Designing a minibinder against an archaeal SUI1 homolog

The starting design is a helical minibinder of 92 residues that sets its third and fourth helices, and the loop between them, against the archaeal protein translation factor SUI1 homolog. All structures and binding outcomes here are computed, not measured.

Target sequence: MTEIDSLTGLPKELGIGESITKESQRITVRTVKRRYGKLTTLIQGFDKEVNIKDISKKLKSALACGGTVKDSIIELQGNHVEKVKEELIKYGFPKDSISTQR

Starting design: GSEEEDREMEAIIRSFVSNVLKMSKKEAVRSLKAMLRYIRRKRSSVEGRLKAVKMFFRAMAEKADDDDELAQELWDILMDEKERLERELAAQ

Backbone model:
Amino acid sequence: MTEIDSLTGLPKELGIGESITKESQRITVRTVKRRYGKLTTLIQGFDKEVNIKDISKKLKSALACGGTVKDSIIELQGNHVEKVKEELIKYGFPKDSISTQR
Amino acid sequence: GSEEEDREMEAIIRSFVSNVLKMSKKEAVRSLKAMLRYIRRKRSSVEGRLKAVKMFFRAMAEKADDDDELAQELWDILMDEKERLERELAAQ
């Protein structure tokens, strides 16, 4: 039976999703200031197997904001720290793997 | 807006986004500003206008690549409008 892991797109029987969690994937969600005092939410620390561009698209749609992906970091316009954590949990990232920062 | 009006607006926005991403930067910026004026004319409430701007974000997220420089310019304009409407809503 081949079930596919939604985070990696690979068969679950390989245990890669659990291996990512075990290796303490440390997703950090924080804000920084841009020009003119505007805030940007930065999300980083995804393992290399994660489809970061797909997550970026889902987050932009769910949060109604723009953004880009640079150097494996998702940058979202605005202050979305709490909402990003909620969305990542829905996508299957363990709550323990997500750290929010002021 | 009614559900019918929302479906019509979302269809217009989705069509607009498909076209605007093919324009030159100057034309796209001018066209987006015109489209935002159209939304303001067709929707009298701040809530209705904000709803339409959120449809814009959904359409853009679907159609624009993360590394599209034109899209980044348009995102900035859309964020300014969304923030303006959010301030207006809070002031009501």

The binder's Phe57, Trp75 and Met79 gather around the target's Ala64 to Gly66 loop, while its Asp66, Gln72, Asp76 and Lys82 supply hydrogen bonds. Each candidate makes substitutions in the binder and is compared with the current lead, initially this design.

Are tyrosine in place of Ala64 and arginine in place of Trp75 positive, negative or null for affinity? The alanine grazes target Lys57, and the tryptophan rests on target Cys65 and Gly66. Negative, by prediction. No reliable binding arrangement emerges; lost aromatic packing may be responsible, but the two effects cannot be separated.

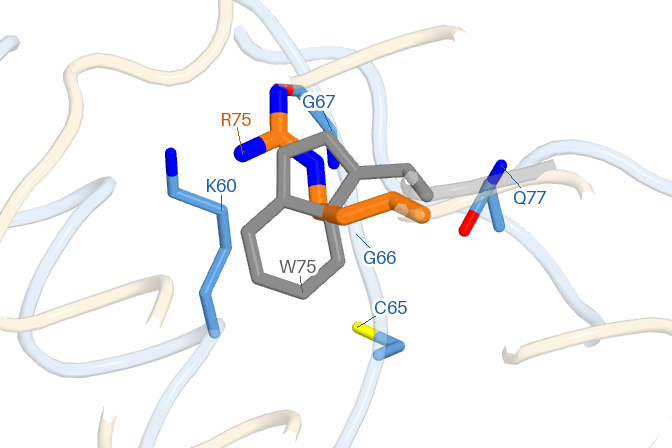
Arginine (orange) in place of Trp75 (gray), overlaid on the earlier pose, near target Cys65 and Gly66 (blue). Throughout, dashed lines are the polar contacts of just the one model drawn; only those that persist from model to model count as bonds in the text.

Will leucine in place of Arg58 and isoleucine in place of Asp66 let the binder engage more strongly? The arginine skims target Ser61; the aspartate hydrogen-bonds to target Ser56 and Thr68 and forms a salt bridge with target Lys60. No, less strongly, the prediction says. Placement becomes uncertain, perhaps because isoleucine cannot make the carboxylate's polar contacts.

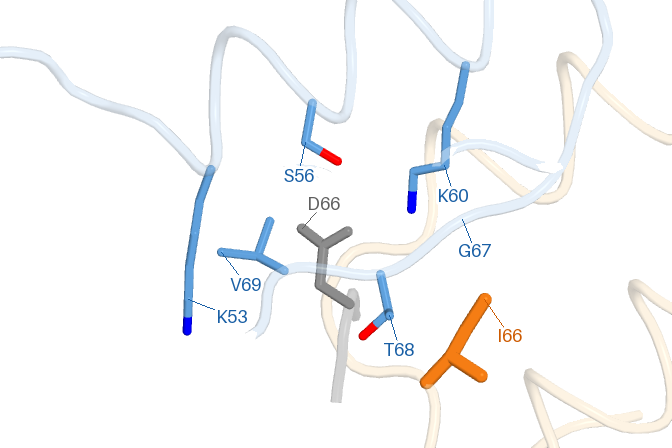
Isoleucine in place of Asp66, overlaid on the earlier pose, near target Ser56, Lys60 and Thr68.

Do glutamine in place of Lys82 and aspartate in place of Glu83 strengthen or weaken the complex? The lysine hydrogen-bonds to the target backbone at Leu63 and Ala64, and the glutamate pairs with target Lys38. They are predicted to weaken it. The binder finds no clear position, and either shorter side chain may fall short of its partner.

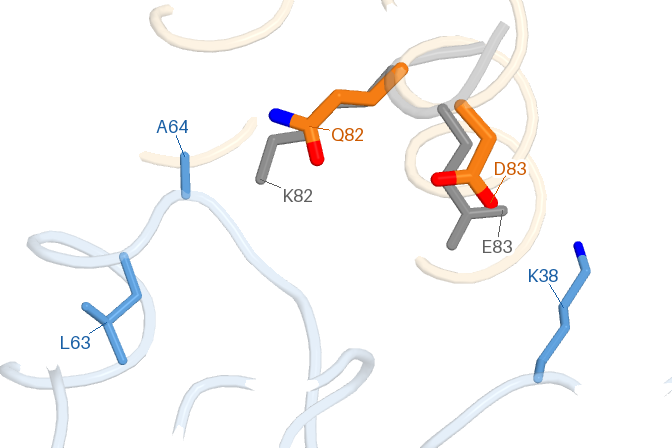
Glutamine and aspartate in place of Lys82 and Glu83, overlaid on the earlier pose, near target Lys38, Leu63 and Ala64.

Would passing over leucine in place of Phe57, which lies against target Ala64 and Cys65, mean missing a better binder? No, predicted binding declines. The docking is doubtful, suggesting that leucine cannot cover this loop as the flat ring does.

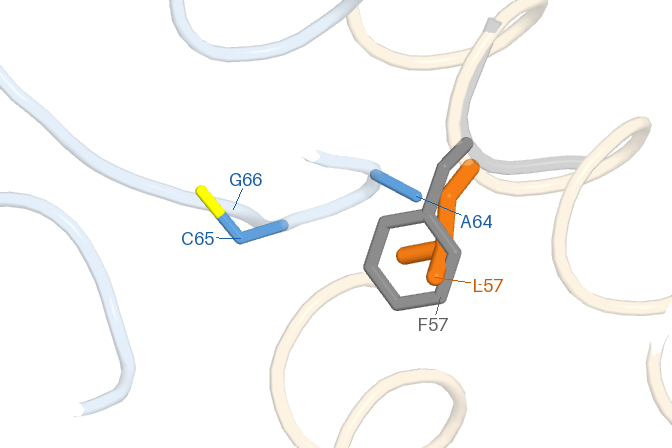
Leucine in place of Phe57, overlaid on the earlier pose, near target Ala64, Cys65 and Gly66.

How does aspartate in place of Glu62, which just brushes target Lys57, rate for affinity? Null, or nearly so, as computed. Aspartate keeps the charge and the glancing contact, so length probably matters little here. The current lead stays.

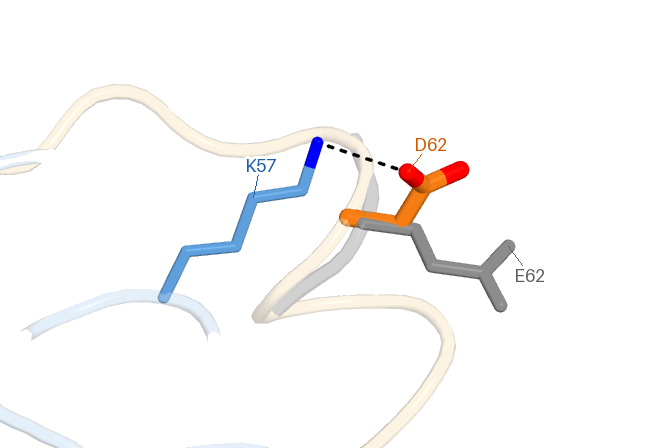
Aspartate in place of Glu62, beside target Lys57.

Will isoleucine in place of Phe57, the ring covering target Ala64 and Cys65, tighten the binder's hold? No, the modelled hold is looser. No dependable complex results, and with leucine also falling short, hydrophobicity alone seems insufficient here.

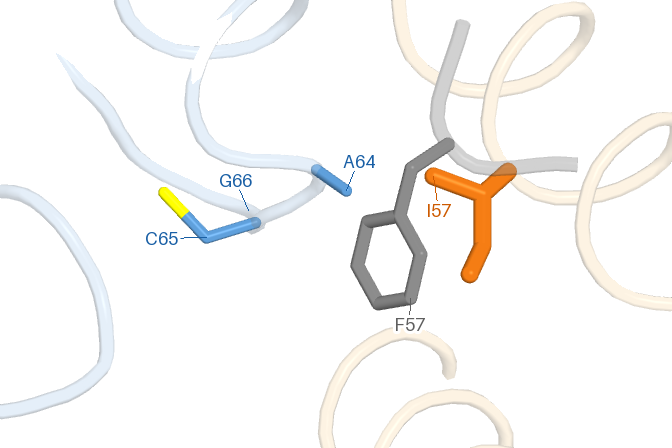
Isoleucine in place of Phe57, with target Ala64, Cys65 and Gly66.

Does asparagine in place of Arg58, in faint contact with target Ser61, strengthen or weaken the complex? It weakens the predicted complex and leaves its geometry unsettled. So faint a contact does not explain this, though asparagine's poor fit in helices might.

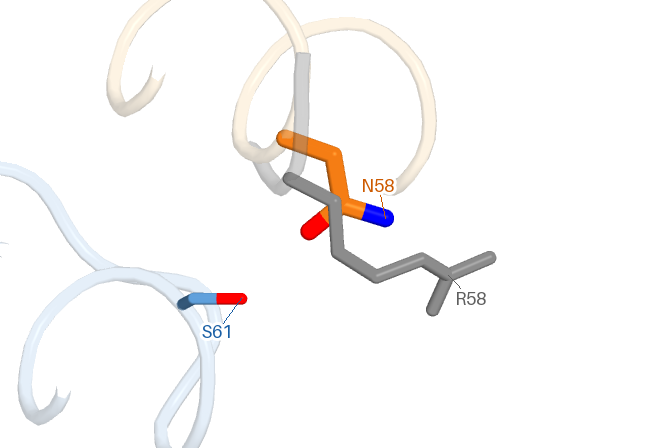
Asparagine in place of Arg58, beside target Ser61.

Would skipping phenylalanine in place of Lys63, a third-helix residue with no lasting target contact, mean missing a better binder? Yes, it is predicted to bind far better and becomes the current lead. The new ring also makes no lasting target contact, and binder Trp75 loses its packing against target Cys65. The contacts do not explain the gain; a steadier binder fold is one possibility.

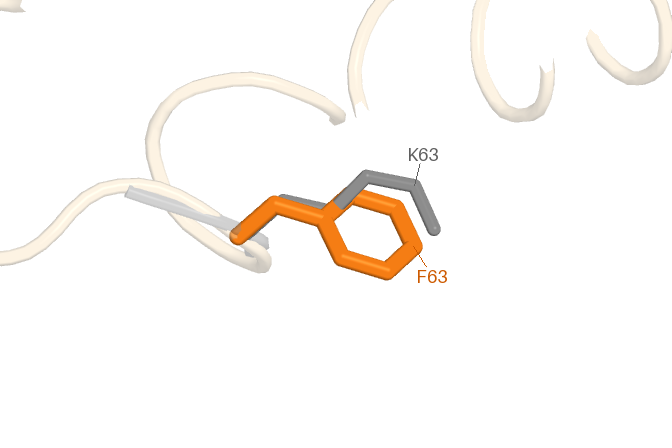
Phenylalanine in place of Lys63, with no target residue close enough to draw.

Is glutamate in place of Lys54, which leans on target Ala64, positive, negative or null for affinity? Negative, according to the calculation. Glutamate still meets that alanine, so the reversed charge is a likelier cause than lost packing.

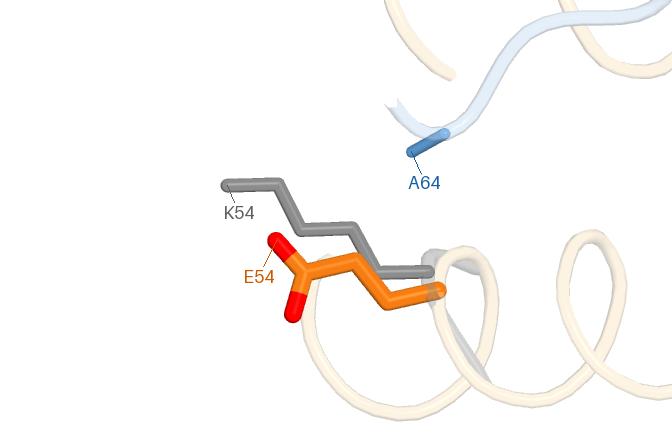
Glutamate in place of Lys54, beside target Ala64.

Will tryptophan in place of Asp66, the loop residue bonded to target Ser56, Lys60 and Thr68, make the binder engage more strongly? No, far less strongly, by prediction. The binder cannot be placed reliably, probably because a bulky, neutral ring cannot stand in for a small acid.

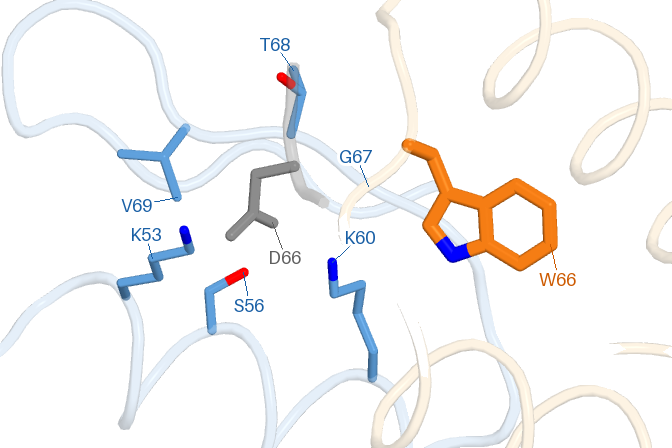
Tryptophan in place of Asp66, overlaid on the earlier pose, near target Ser56, Lys60 and Thr68.

Do serine in place of Ala61 and leucine in place of Met79 strengthen or weaken the complex? The alanine nestles against target Lys60 and Ser61, the methionine against target Cys65 and Gln77. They greatly weaken it in the model. No convincing arrangement remains; a hydroxyl in a snug spot or leucine's shorter reach could be the cause.

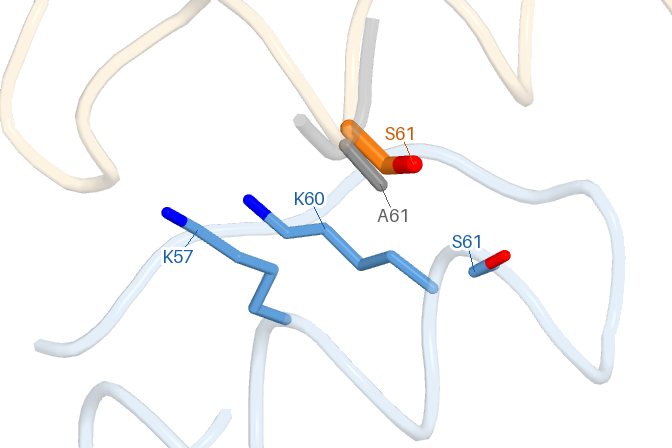
Serine in place of Ala61, with target Lys57, Lys60 and Ser61.

Would leaving out the candidate with threonine in place of Gln72 and tyrosine in place of Glu83 forfeit a better binder? The glutamine hydrogen-bonds to the backbone of target Gly67, while the glutamate now only grazes target Lys38. No, computed binding falls sharply. Docking is uncertain; threonine may be too short for that bond, though the tyrosine could also contribute.

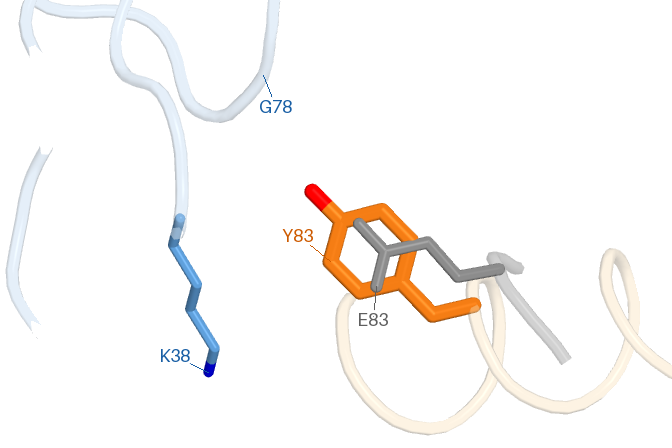
Tyrosine in place of Glu83, with target Lys38 and Gly78.

How does leucine in place of Asp66, the partner of target Ser56, Lys60 and Thr68, rate for affinity? Strongly negative, as predicted, with no trustworthy placement. Leucine is close to aspartate in shape, which points to the loss of charge and side-chain hydrogen bonding.

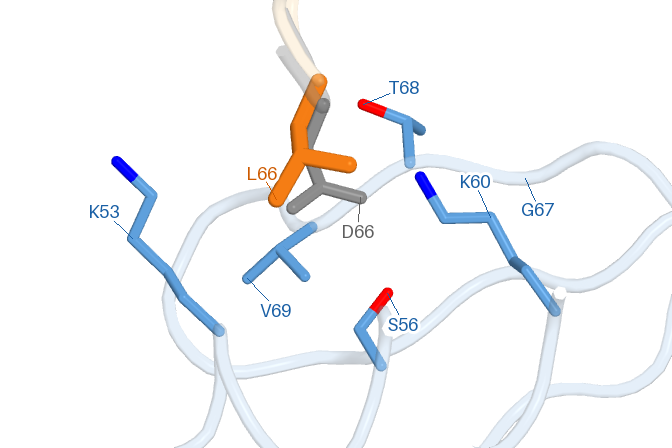
Leucine in place of Asp66, with target Ser56, Lys60 and Thr68.

Will lysine in place of Glu10 and tyrosine in place of Trp75 give a firmer grip? The glutamate has no persistent target contact, and the tryptophan now lies against target Lys60 and Gly66. Yes, the predicted grip is firmer, and both join the current lead. Tyrosine keeps the packing against target Gly66, and binder Arg58 settles onto target Ser61. The smaller ring may seat better, but neither substitution is tested alone.

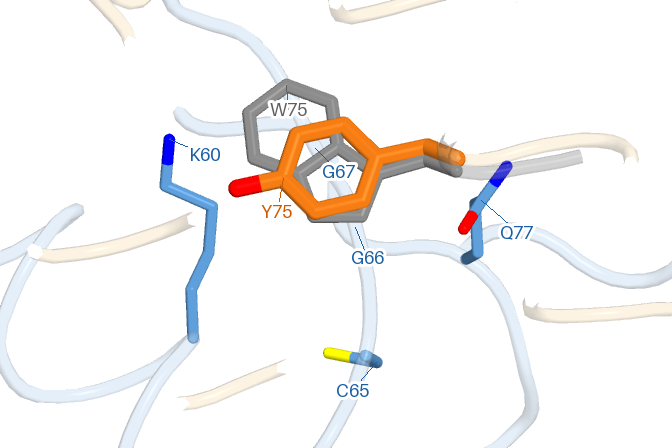
Tyrosine in place of Trp75, with target Lys60, Gly66 and Gln77.

Does glutamate in place of Ala61 strengthen or weaken the complex? The alanine sits against target Lys60 and Ser61, with a backbone hydrogen bond to target Lys57. It weakens the modelled complex severely. No clear binding mode survives, plausibly because there is little room against this target helix.

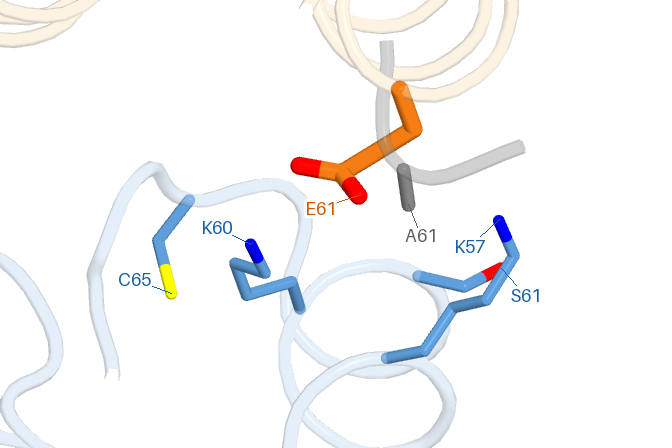
Glutamate in place of Ala61, with target Lys57, Lys60 and Ser61.

Would dropping the candidate with isoleucine in place of both Ser15 and Leu78, neither in regular contact with the target, mean missing a better binder? No, expected binding drops steeply. Neither isoleucine engages the target, but binder Ala61 loses its packing against target Lys60, hinting at a shift in the binder's helices.

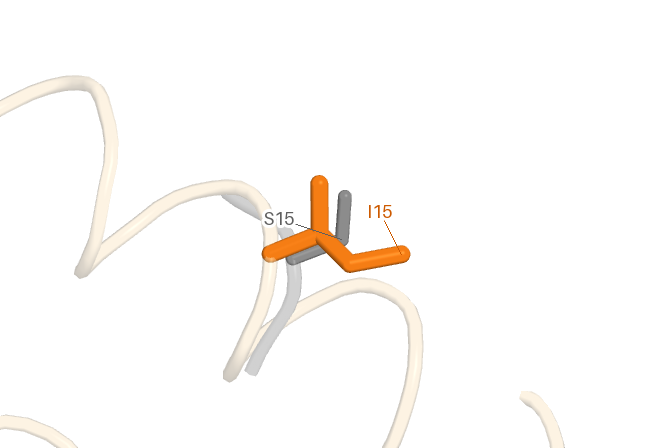
Isoleucine in place of Ser15, with no target residue close enough to draw.

Is tryptophan in place of Met79, which rests on target Cys65 and Gln77, positive, negative or null for affinity? Strongly positive, by prediction, and this becomes the current lead. Tryptophan keeps those contacts and reaches target Gly78, while binder Tyr75 gains a backbone hydrogen bond with target Gln77. The broad ring probably covers surface that glycine, lacking a side chain, leaves open.

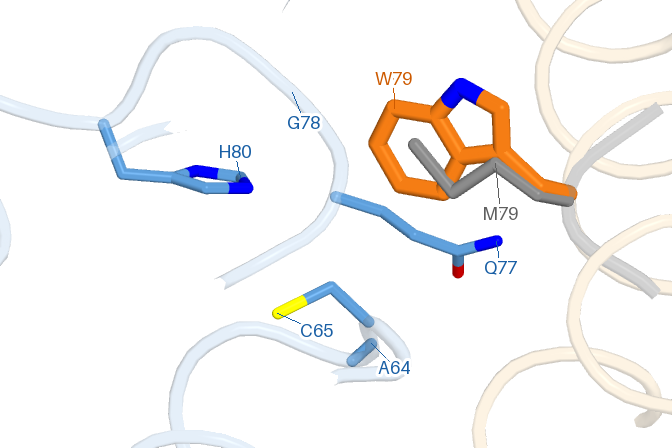
Tryptophan in place of Met79, with target Cys65, Gln77 and Gly78.

Will leucine in place of Phe56, which has no sustained target contact, let the binder engage more strongly? No, about as strongly in the model, so it is not carried forward. Leucine also stays off the interface, and binder Tyr75 picks up contact with target Cys65 to no evident benefit.

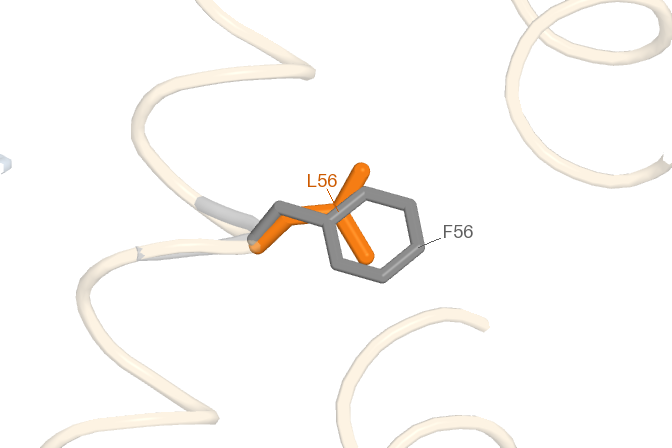
Leucine in place of Phe56, with no target residue close enough to draw.

Do methionine in place of Phe57 and isoleucine in place of Trp79 strengthen or weaken the complex? The phenylalanine spans target Ala64 to Gly66, and the tryptophan covers target Cys65, Gln77 and Gly78. They are expected to weaken it greatly. The binder has no assured position, likely because the rings flanking target Cys65 are gone, though their shares cannot be separated.

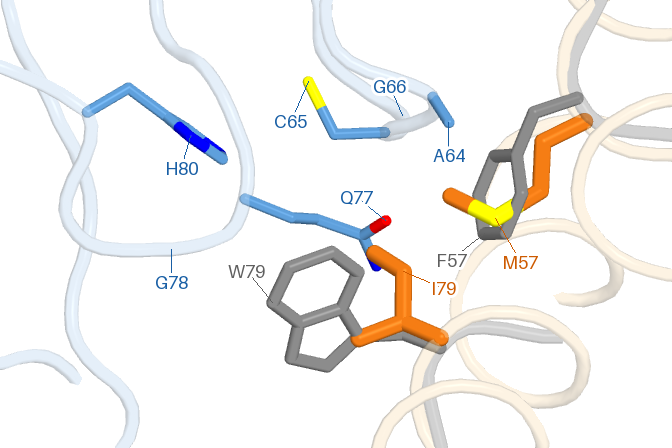
Methionine and isoleucine in place of Phe57 and Trp79, overlaid on the earlier pose, near target Ala64, Cys65 and Gln77.

The best design overall carries Lys10, Phe63, Tyr75 and Trp79. It is predicted to bind far better than the start, with a confidently modelled interface.

Final sequence: GSEEEDREMKAIIRSFVSNVLKMSKKEAVRSLKAMLRYIRRKRSSVEGRLKAVKMFFRAMAEFADDDDELAQELYDILWDEKERLERELAAQ

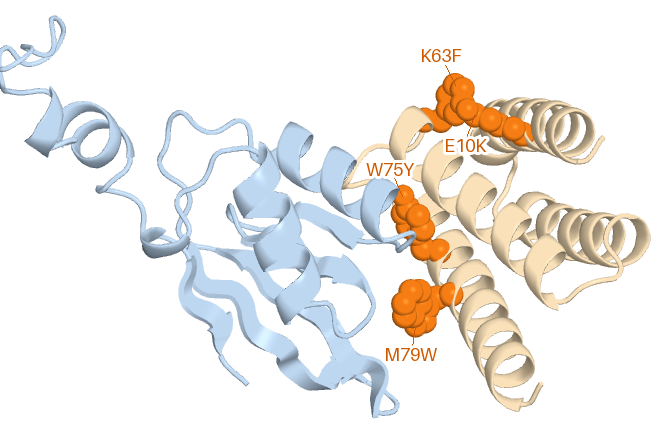
The final complex, with the target pale blue, the binder pale orange and the changed side chains as orange spheres.

What does this target want from a binder? The predictions favor aromatic rings over its small loop residues: binder Phe57 across target Ala64 to Gly66, binder Tyr75 on target Gly66, and binder Trp79 over target Cys65, Gln77 and Gly78. Against the target helix bearing Ser56 and Lys60, they favor the binder's small Ala61 and acidic Asp66. Around these, binder Gln72 and Lys82 offer long polar side chains to the target backbone, binder Asp76 bonds to target Gln77, and binder Asp80 pairs with target Lys38, though none of these is tested alone.

Within the binder, the predictions also favor keeping Lys54 and Arg58 and, away from the interface, placing phenylalanine at 63. They argue against aliphatic side chains at 57, hydrophobic ones at 66, and glutamate at 54 or 61.